Biochemist: Which surface of the target does this antibody Fv cover?

Structural biologist: A largely helical face and adjoining loops of an AraC family transcriptional regulator from Conexibacter. Structures and changes in binding are all computed, not measured.

Biochemist: The target sequence is MQRPDTVHTRTQLYARAIEIVEREHGTQIEIDAVAARLTTSRRQLQRAFTEIGRTTFRRHLTAVRMANAARLLTDPSLTVGAVARRVGYSQQAQFAKSFRAHFGSLPSEYRRERIVVAVR

The starting Fv is VH: QVQLVQSGAEVKKPGASVKLSCKASGFTITDYWISWVRQAPGQGLEWMGEIAISDDIINYAQKFQGRVTITADTSTSTAYMELSSLRSEDTAVYYCARAEVPTDDQPDPPLKLGFDSWGQGTLVTVSS VL: DIQMTQSPSSLSASVGDKVTITCHASQGLIYAVAWYQQKPGKAPKPLIYAASKLESGVPSRFSGGGSGADYTLTISSLQPEDFATYYCQQLLGTPLTFGQGTKVEIK

Here is the predicted structure of the unmutated complex.
């Protein structure tokens, strides 16, 4: 059973954690390092993601990376590989697989549709 | 066929409690979040809380903390919501709804899913 | 708590009109948004999940868009069965707040 002050603490912990993930998703960010910075344990941080975010740290990180990749793909000066690296993927093939699963199209196809719309 | 079938309408006096049921069929209830959402007459939707049985998680909106209790019985595939210390402003239609629980065995990336199935609603009227 | 503000609160429209409903969140949602249609006396019906993905059986005249803190539901050509109240919902984190609703009425 959750107590009200425990829920308030986890909500604040989750809010601080998602801010860190937004800023640092392009790095090899890991839950243990985020937990240490927030002066909490891995277990408590994962519970905050599960209870407040209805997700895991890893799944949330992936969602943030995909959202930022979509934004970066509108910049024609960045290759698909450069976008992948900027959002924290070392392998372009894994990036493309995750991107297609999330958005329904490959990064190159997604960019092509966006560039055509922007010129018009 | 996925269904959430809710218990019948209730008429209560102020200060009483009400316990509503939401019976799931056509799916495994432990694979889903079961949420409770209410709607006062002429008003919008208000999320009250939820349960994820397999994760042993129960969340309540702060507004209802201390008055609401959400439980489930997996043997009957039924979720329950009990609201205590009823007041006239608790008069509303109460809905249960489900959302898929993402698991580690699902393909990456997970999508944050909405409530994909809703019960028919239960009217609770609180009057003296 | 994440606040969800819909606009407009209501609108009048004719069959065939294009309708756009907006939802503004108090913070970015990374596409964690759903949209629902509700008719009087009925439960909400799911329309859109993940900001832009159509739920099964939803006609293609419905579309979702937006990013960051601002999301839209568009009905490209309004049909008689589309006169209803529409709600957005954030699913970034609990409490899973709804917008206040937008009533679409016959002009």
């Amino acid at each position: 059973m959750q107590r009200p002050d425990t829920v308030h603490t986890r909500t604040q912990l989750y809010a601080r954690a998602i801010e860190i993930v937004e800023r640092e998703h392009g790095t090899q960010i890991e839950i243990d390092a985020v937990a240490a910075r927030l002066t909490t344990s891995r277990r408590q941080l994962q519970r905050a993601f599960t209870e407040i975010g209805r997700t895991t740290f890893r799944r949330h990180l992936t969602a943030v990376r995909m959202a930022n990749a979509a934004r970066l793909l509108t910049d024609p000066s960045l290759t698909v590989g450069a976008v992948a690296r900027r959002v924290g993927y070392s392998q372009q093939a894994q990036f493309a697989k995750s991107f297609r699963a999330h958005f329904g199209s490959l990064p190159s196809e997604y960019r092509r549709e966006r560039i055509v719309v922007a010129v018009r | 066929q996925v269904q959430l079938v809710q218990s019948g309408a209730e008429v209560k006096k102020p200060g009483a409690s009400v316990k509503l049921s939401c019976k799931a069929s056509g799916f495994t209830i432990t694979d889903y979040w079961i949420s409770w959402v209410r709607q006062a007459p002429g008003q919008g939707l208000e999320w009250m809380g939820e349960i994820a049985i397999s994760d042993d998680i129960i969340n309540y909106a702060q507004k209802f903390q201390g008055r609401v209790t959400i439980t489930a019985d997996t043997s009957t595939s039924t979720a329950y919501m009990e609201l205590s210390s009823l007041r006239s402003e608790d008069t509303a239609v109460y809905y249960c709804a489900r959302a898929e629980v993402p698991t580690d065995d699902q393909p990456d990336p997970p999508l944050k899913l909405g409530f994909d199935s809703w019960g028919q609603g239960t009217l609770v009227t609180v009057s003296s | 708590d994440i606040q969800m503000t819909q606009s407009p609160s209501s609108l009048s429209a004719s069959v065939g009109d294009k309708v756009t409903i907006t939802c503004h969140a108090s913070q970015g949602l990374i596409y964690a948004v759903a949209w629902y249609q509700q008719k009087p006396g009925k439960a909400p019906k799911p329309l859109i999940y993940a900001a832009s993905k159509l739920e099964s059986g939803v006609p293609s005249r419905f579309s979702g868009g937006g990013s960051g803190a601002d999301y839209t539901l568009t009905i490209s050509s309004l049909q008689p069965e589309d006169f209803a109240t529409y709600y957005c919902q954030q699913l970034l984190g609990t409490p899973l707040t709804f917008g206040q609703g937008t009533k679409v009425e016959i002009k």

Numbering runs sequentially along each chain, with H: and L: marking antibody residues and no prefix for the target's. What does the first step, H:Leu111His/L:Lys53Arg, do?

Structural biologist: It ranks about level with the start, which remains the current lead. In CDR-H3, H:His111 trades contact with His102 for Arg59. In CDR-L2, L:Arg53 keeps the hydrogen bond to His102's backbone and adds Ala101's, without evident benefit.

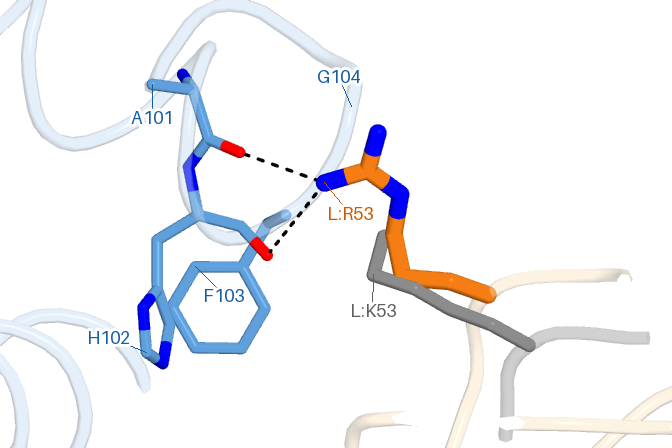
L:Lys53Arg near Ala101 and His102, with old side chains gray, new ones orange and target residues blue. Only one of the repeated predictions is pictured each time, with dashes for its possible hydrogen bonds; some don't hold up in repeat predictions, and the text doesn't count them.

Biochemist: And H:Pro110Glu/L:Leu91Ile/L:Leu92Ile?

Structural biologist: That scores below the start. H:Glu110 exchanges proline's packing against Arg59 for a backbone hydrogen bond, without a salt bridge. In CDR-L3, L:Ile91 still only grazes the target and L:Ile92 keeps the backbone bond to Tyr14. No single replacement can be blamed.

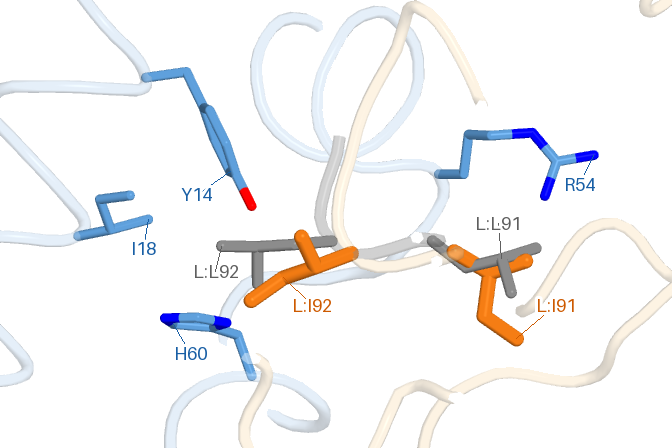
L:Leu91Ile/L:Leu92Ile with Tyr14, Ile18 and Arg54.

Biochemist: What about H:Ile57Leu/L:Leu96Lys?

Structural biologist: It ranks far lower, with no reliable docking. H:Ile57 in CDR-H2 normally rests against Thr50 and Glu51, and L:Leu96 against Arg54. Lysine might repel that arginine, but this is untested alone.

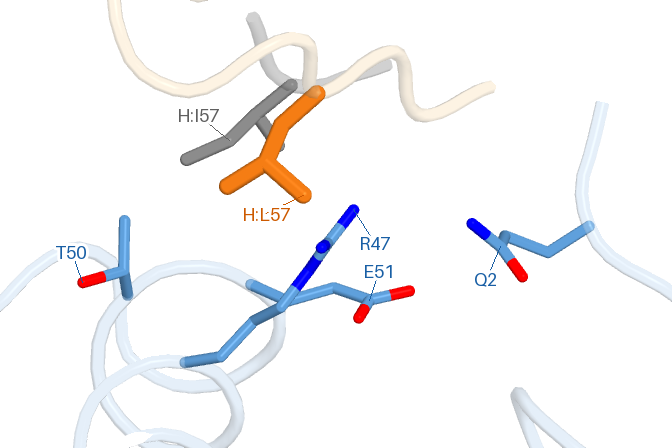
H:Ile57Leu beside Thr50 and Glu51.

Biochemist: How does H:Pro110Phe/H:Leu111Gly/L:Leu92Val fare?

Structural biologist: It is inferior by the score. H:Phe110 reaches Ala63 and His102, and L:Val92 preserves the Tyr14 bond, but H:Gly111 gives up leucine's contact with His102. Replacing proline and introducing glycine may loosen CDR-H3.

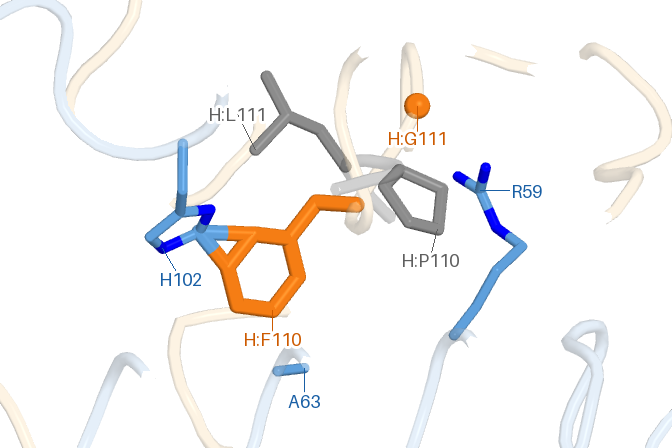
H:Pro110Phe/H:Leu111Gly with Arg59, Ala63 and His102.

Biochemist: Next, H:Ile57Asp/H:Pro107Lys/L:Leu96Ile?

Structural biologist: It is predicted to weaken binding greatly, and its placement is uncertain. H:Pro107 had no stable contact to lose. Aspartate near Glu51 could be repelled, and isoleucine could fit Arg54 poorly, but both are guesses.

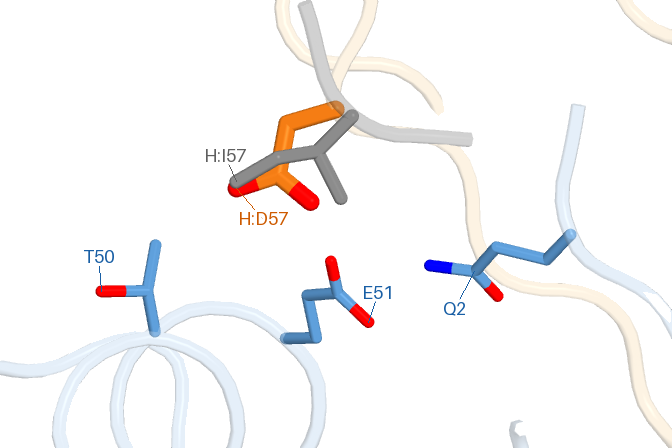
H:Ile57Asp, overlaid on the earlier pose, near Thr50 and Glu51.

Biochemist: And H:Ile57Arg/H:Pro102Glu/H:Thr103Trp?

Structural biologist: Far below the start, again without a trustworthy pose. H:Pro102 lay against Arg59 and H:Thr103 made a backbone bond to it, so these replacements could disturb both that site and the Thr50 patch.

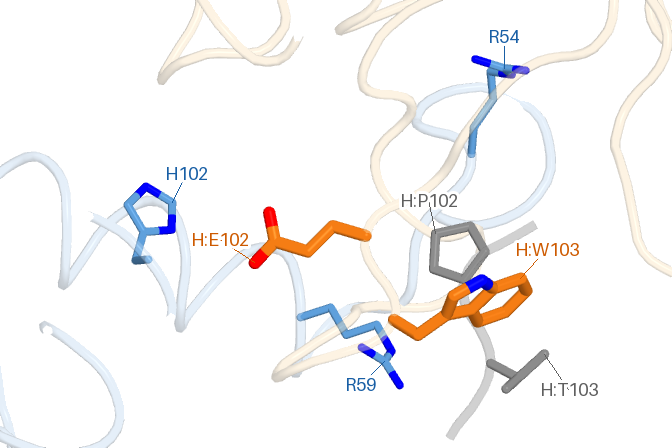
H:Pro102Glu/H:Thr103Trp, overlaid on the earlier pose, with Arg54 and Arg59.

Biochemist: What happens with L:Thr94Phe?

Structural biologist: It ranks much lower. The ring touches Ile52 and Arg54, but threonine's backbone-to-backbone hydrogen bond with Ile52 disappears. The bulk probably displaces CDR-L3, and new CDR-H3 contacts with Arg58 and Tyr89 do not compensate.

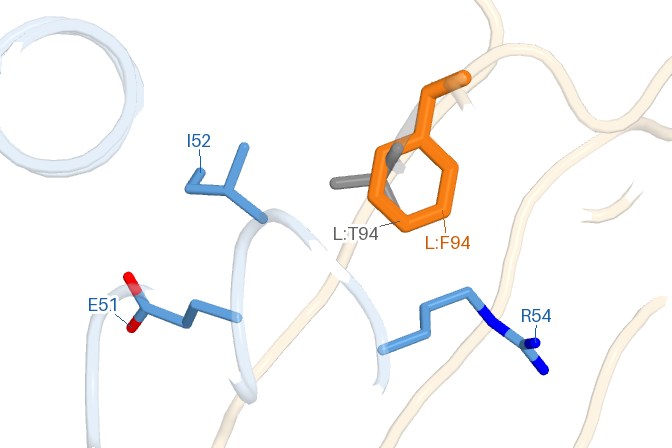
L:Thr94Phe beside Ile52 and Arg54.

Biochemist: And H:Pro102Leu?

Structural biologist: It is superior by the score and becomes the current lead. Leucine lies against Arg59 as proline did, so the contacts don't explain the gain. It may fit the arginine's hydrocarbon stem better.

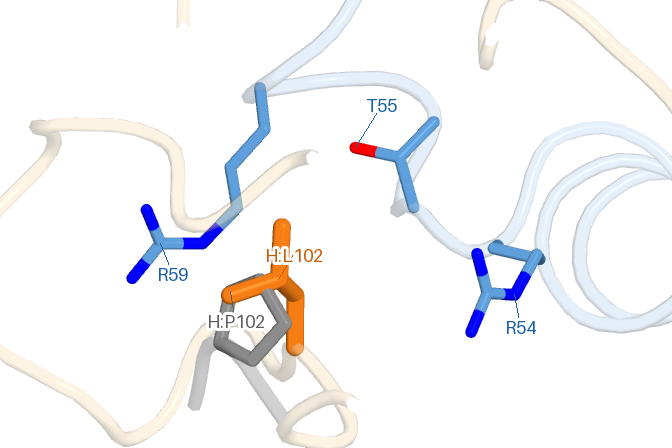
H:Pro102Leu with Thr55 and Arg59.

Biochemist: What does H:Leu111Asp add?

Structural biologist: The ranking hardly moves, so it is not kept. In the current lead, H:Leu111 has no persistent contact, whereas aspartate forms a salt bridge with Arg59. The cost of stripping water from the charges may offset their attraction.

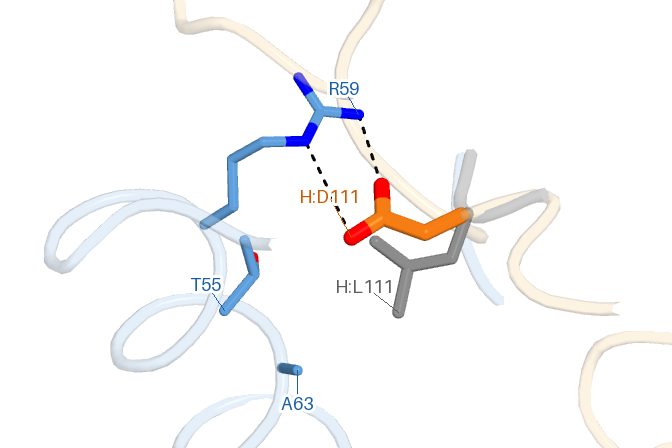
H:Leu111Asp near Thr55 and Arg59.

Biochemist: And H:Leu111Asp/L:Gly93Met together?

Structural biologist: The pair is predicted to strengthen binding and becomes the current lead. The Arg59 salt bridge returns, and methionine nestles against Tyr14 and Ile52, which glycine only brushed. Since aspartate alone was neutral, this hydrophobic packing probably supplies the gain, though the two may cooperate.

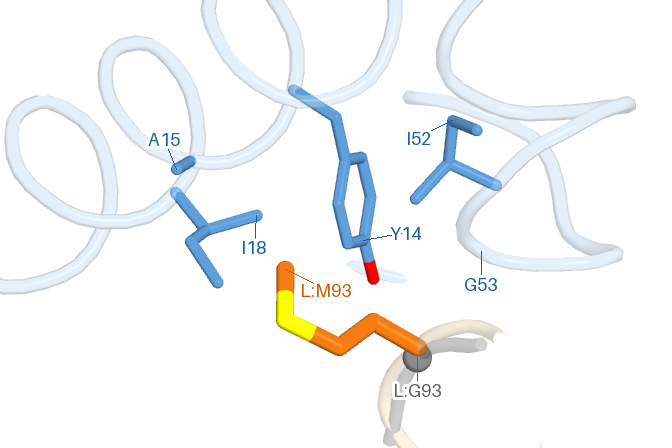
L:Gly93Met with Tyr14, Ile18 and Ile52.

Biochemist: How about H:Glu50Arg/H:Ile57Trp?

Structural biologist: It scores far below the current lead and finds no dependable pose. H:Glu50 formed a salt bridge with Arg54, so reversing its charge plausibly turns attraction into repulsion. Tryptophan's share, where isoleucine met Arg47, Thr50 and Glu51, is unknown.

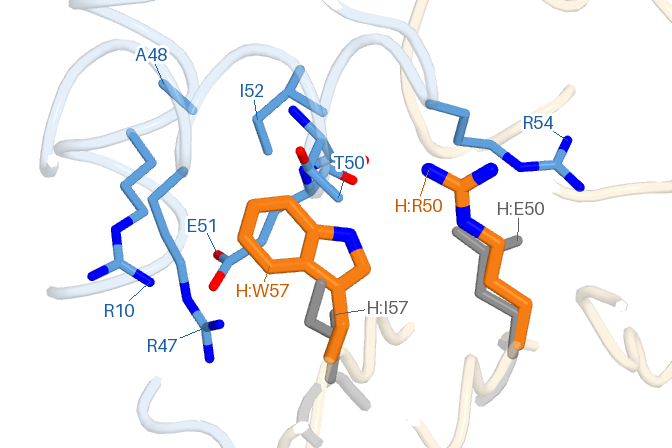
H:Glu50Arg/H:Ile57Trp, overlaid on the earlier pose, with Thr50, Glu51 and Arg54.

Biochemist: Then H:Thr103Glu?

Structural biologist: A large drop in rank. Its backbone bond to Arg59 survives, but no salt bridge forms, and H:Pro107 loses its own bond to Arg59. Another charge may unsettle this already acidic loop.

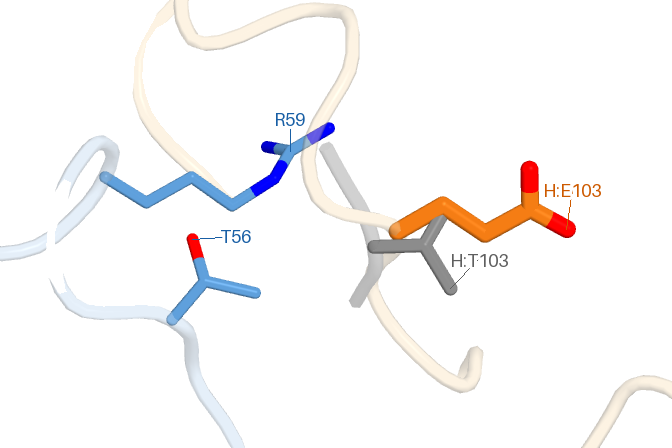
H:Thr103Glu near Thr56 and Arg59.

Biochemist: What of H:Ile57Tyr?

Structural biologist: It scores about the same and is not adopted. Tyrosine covers Arg47, Thr50 and Glu51 just as isoleucine does. There is room for a ring, so the earlier losses involving this position may owe much to the accompanying replacements.

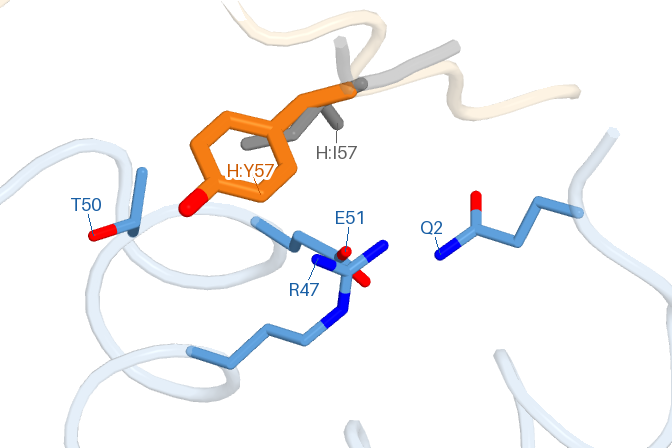
H:Ile57Tyr with Arg47, Thr50 and Glu51.

Biochemist: And H:Phe115Asp?

Structural biologist: It is markedly inferior by the score. Either residue only skims Arg54, but H:Glu50 loses its packing against that arginine. The phenylalanine probably supports the base of CDR-H3 and the heavy-light junction, where a charge would fit badly.

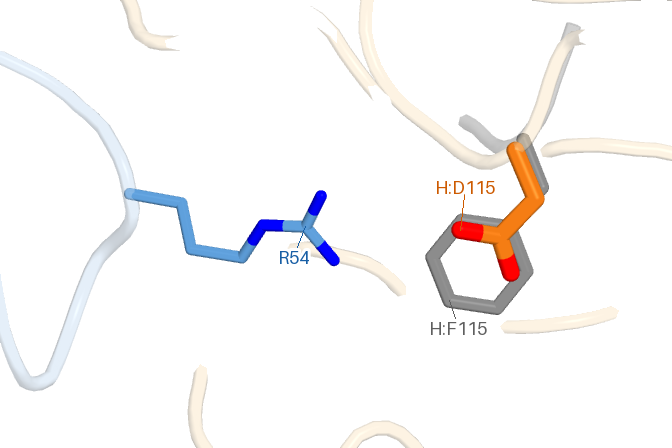
H:Phe115Asp near Arg54.

Biochemist: Where does H:Gln106Asp/L:Ile30Val/L:Tyr31Leu land?

Structural biologist: It ranks higher and becomes the current lead. In CDR-L1, the smaller side chains keep their partners: Ala63 and Val64 for L:Val30, Ala67 and Phe103 for L:Leu31. H:Asp106 retains a backbone bond to Arg59 but not Arg58, while H:Asp104 gains a salt bridge with Arg59. A better-seated CDR-H3 may help, but the credit cannot be divided.

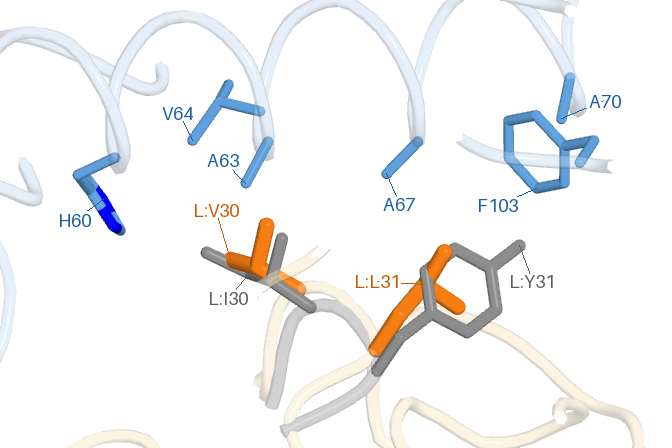
L:Ile30Val/L:Tyr31Leu with Ala63, Val64, Ala67 and Phe103.

Biochemist: And H:Asp55Pro/H:Pro107Glu/L:Leu31Ile?

Structural biologist: That is predicted to weaken binding. H:Pro55 gains contact with Thr50, but H:Glu107 scarcely reaches Arg58, whereas proline sat against Arg58, Arg59 and Thr62. L:Ile31 leaves Ala67 and Phe103 for His102. Either loss of packing could be responsible.

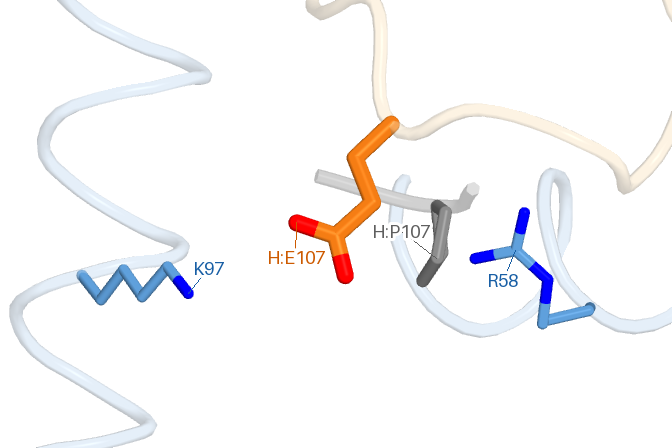
H:Pro107Glu near Arg58 and Lys97, with the old binder overlaid on the new pose.

Biochemist: What about H:Asp106Phe?

Structural biologist: It is essentially tied with the current lead, which stays. Its backbone bond to Arg59 goes, as does the H:Asp104 salt bridge, while H:Thr103 bonds to Arg59 and H:Asp104 to Thr56. The loop seems able to trade one set of bonds for another.

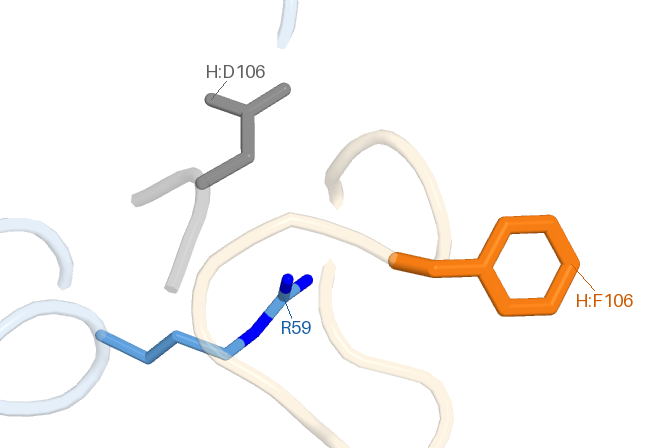
H:Asp106Phe near Arg59, with the old binder overlaid on the new pose.

Biochemist: Which design comes out best overall?

Structural biologist: The one carrying H:Pro102Leu/H:Gln106Asp/H:Leu111Asp/L:Ile30Val/L:Tyr31Leu/L:Gly93Met. It ranks far above the start, with a confidently predicted interface.

Its sequence is VH: QVQLVQSGAEVKKPGASVKLSCKASGFTITDYWISWVRQAPGQGLEWMGEIAISDDIINYAQKFQGRVTITADTSTSTAYMELSSLRSEDTAVYYCARAEVLTDDDPDPPDKLGFDSWGQGTLVTVSS VL: DIQMTQSPSSLSASVGDKVTITCHASQGLVLAVAWYQQKPGKAPKPLIYAASKLESGVPSRFSGGGSGADYTLTISSLQPEDFATYYCQQLLMTPLTFGQGTKVEIK

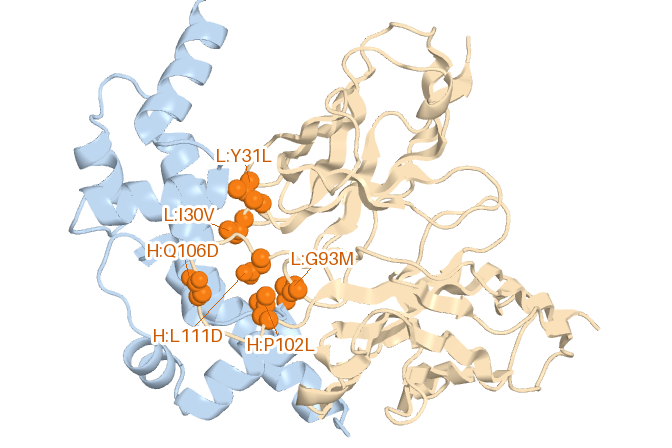
The final complex, target pale blue and binder pale orange, with side chains that differ from the start as orange spheres.

Biochemist: So what does this target want from a binder?

Structural biologist: The predictions favor surrounding its arginines with both packing and well-placed acids. Arg54 takes H:Trp33, L:Leu96 and the charge of H:Glu50. Arg59 takes H:Leu102 and H:Pro107, with H:Asp104 and H:Asp111 forming salt bridges, although such a bridge alone need not help. Hydrophobic side chains suit the flanking patches: L:Met93 at Tyr14 and Ile52, L:Val30 at Ala63 and Val64, and L:Leu31 at Ala67 and Phe103.

They also favor keeping L:Thr94 for its backbone bond to Ile52, while positions H:57 and H:106 tolerate an aromatic ring. The clearest things to avoid are a bulky ring at L:94 and acids at H:103 or H:115. Positive charge facing Arg54 and replacing H:Pro110 also look unfavorable, though that evidence comes only from combined replacements.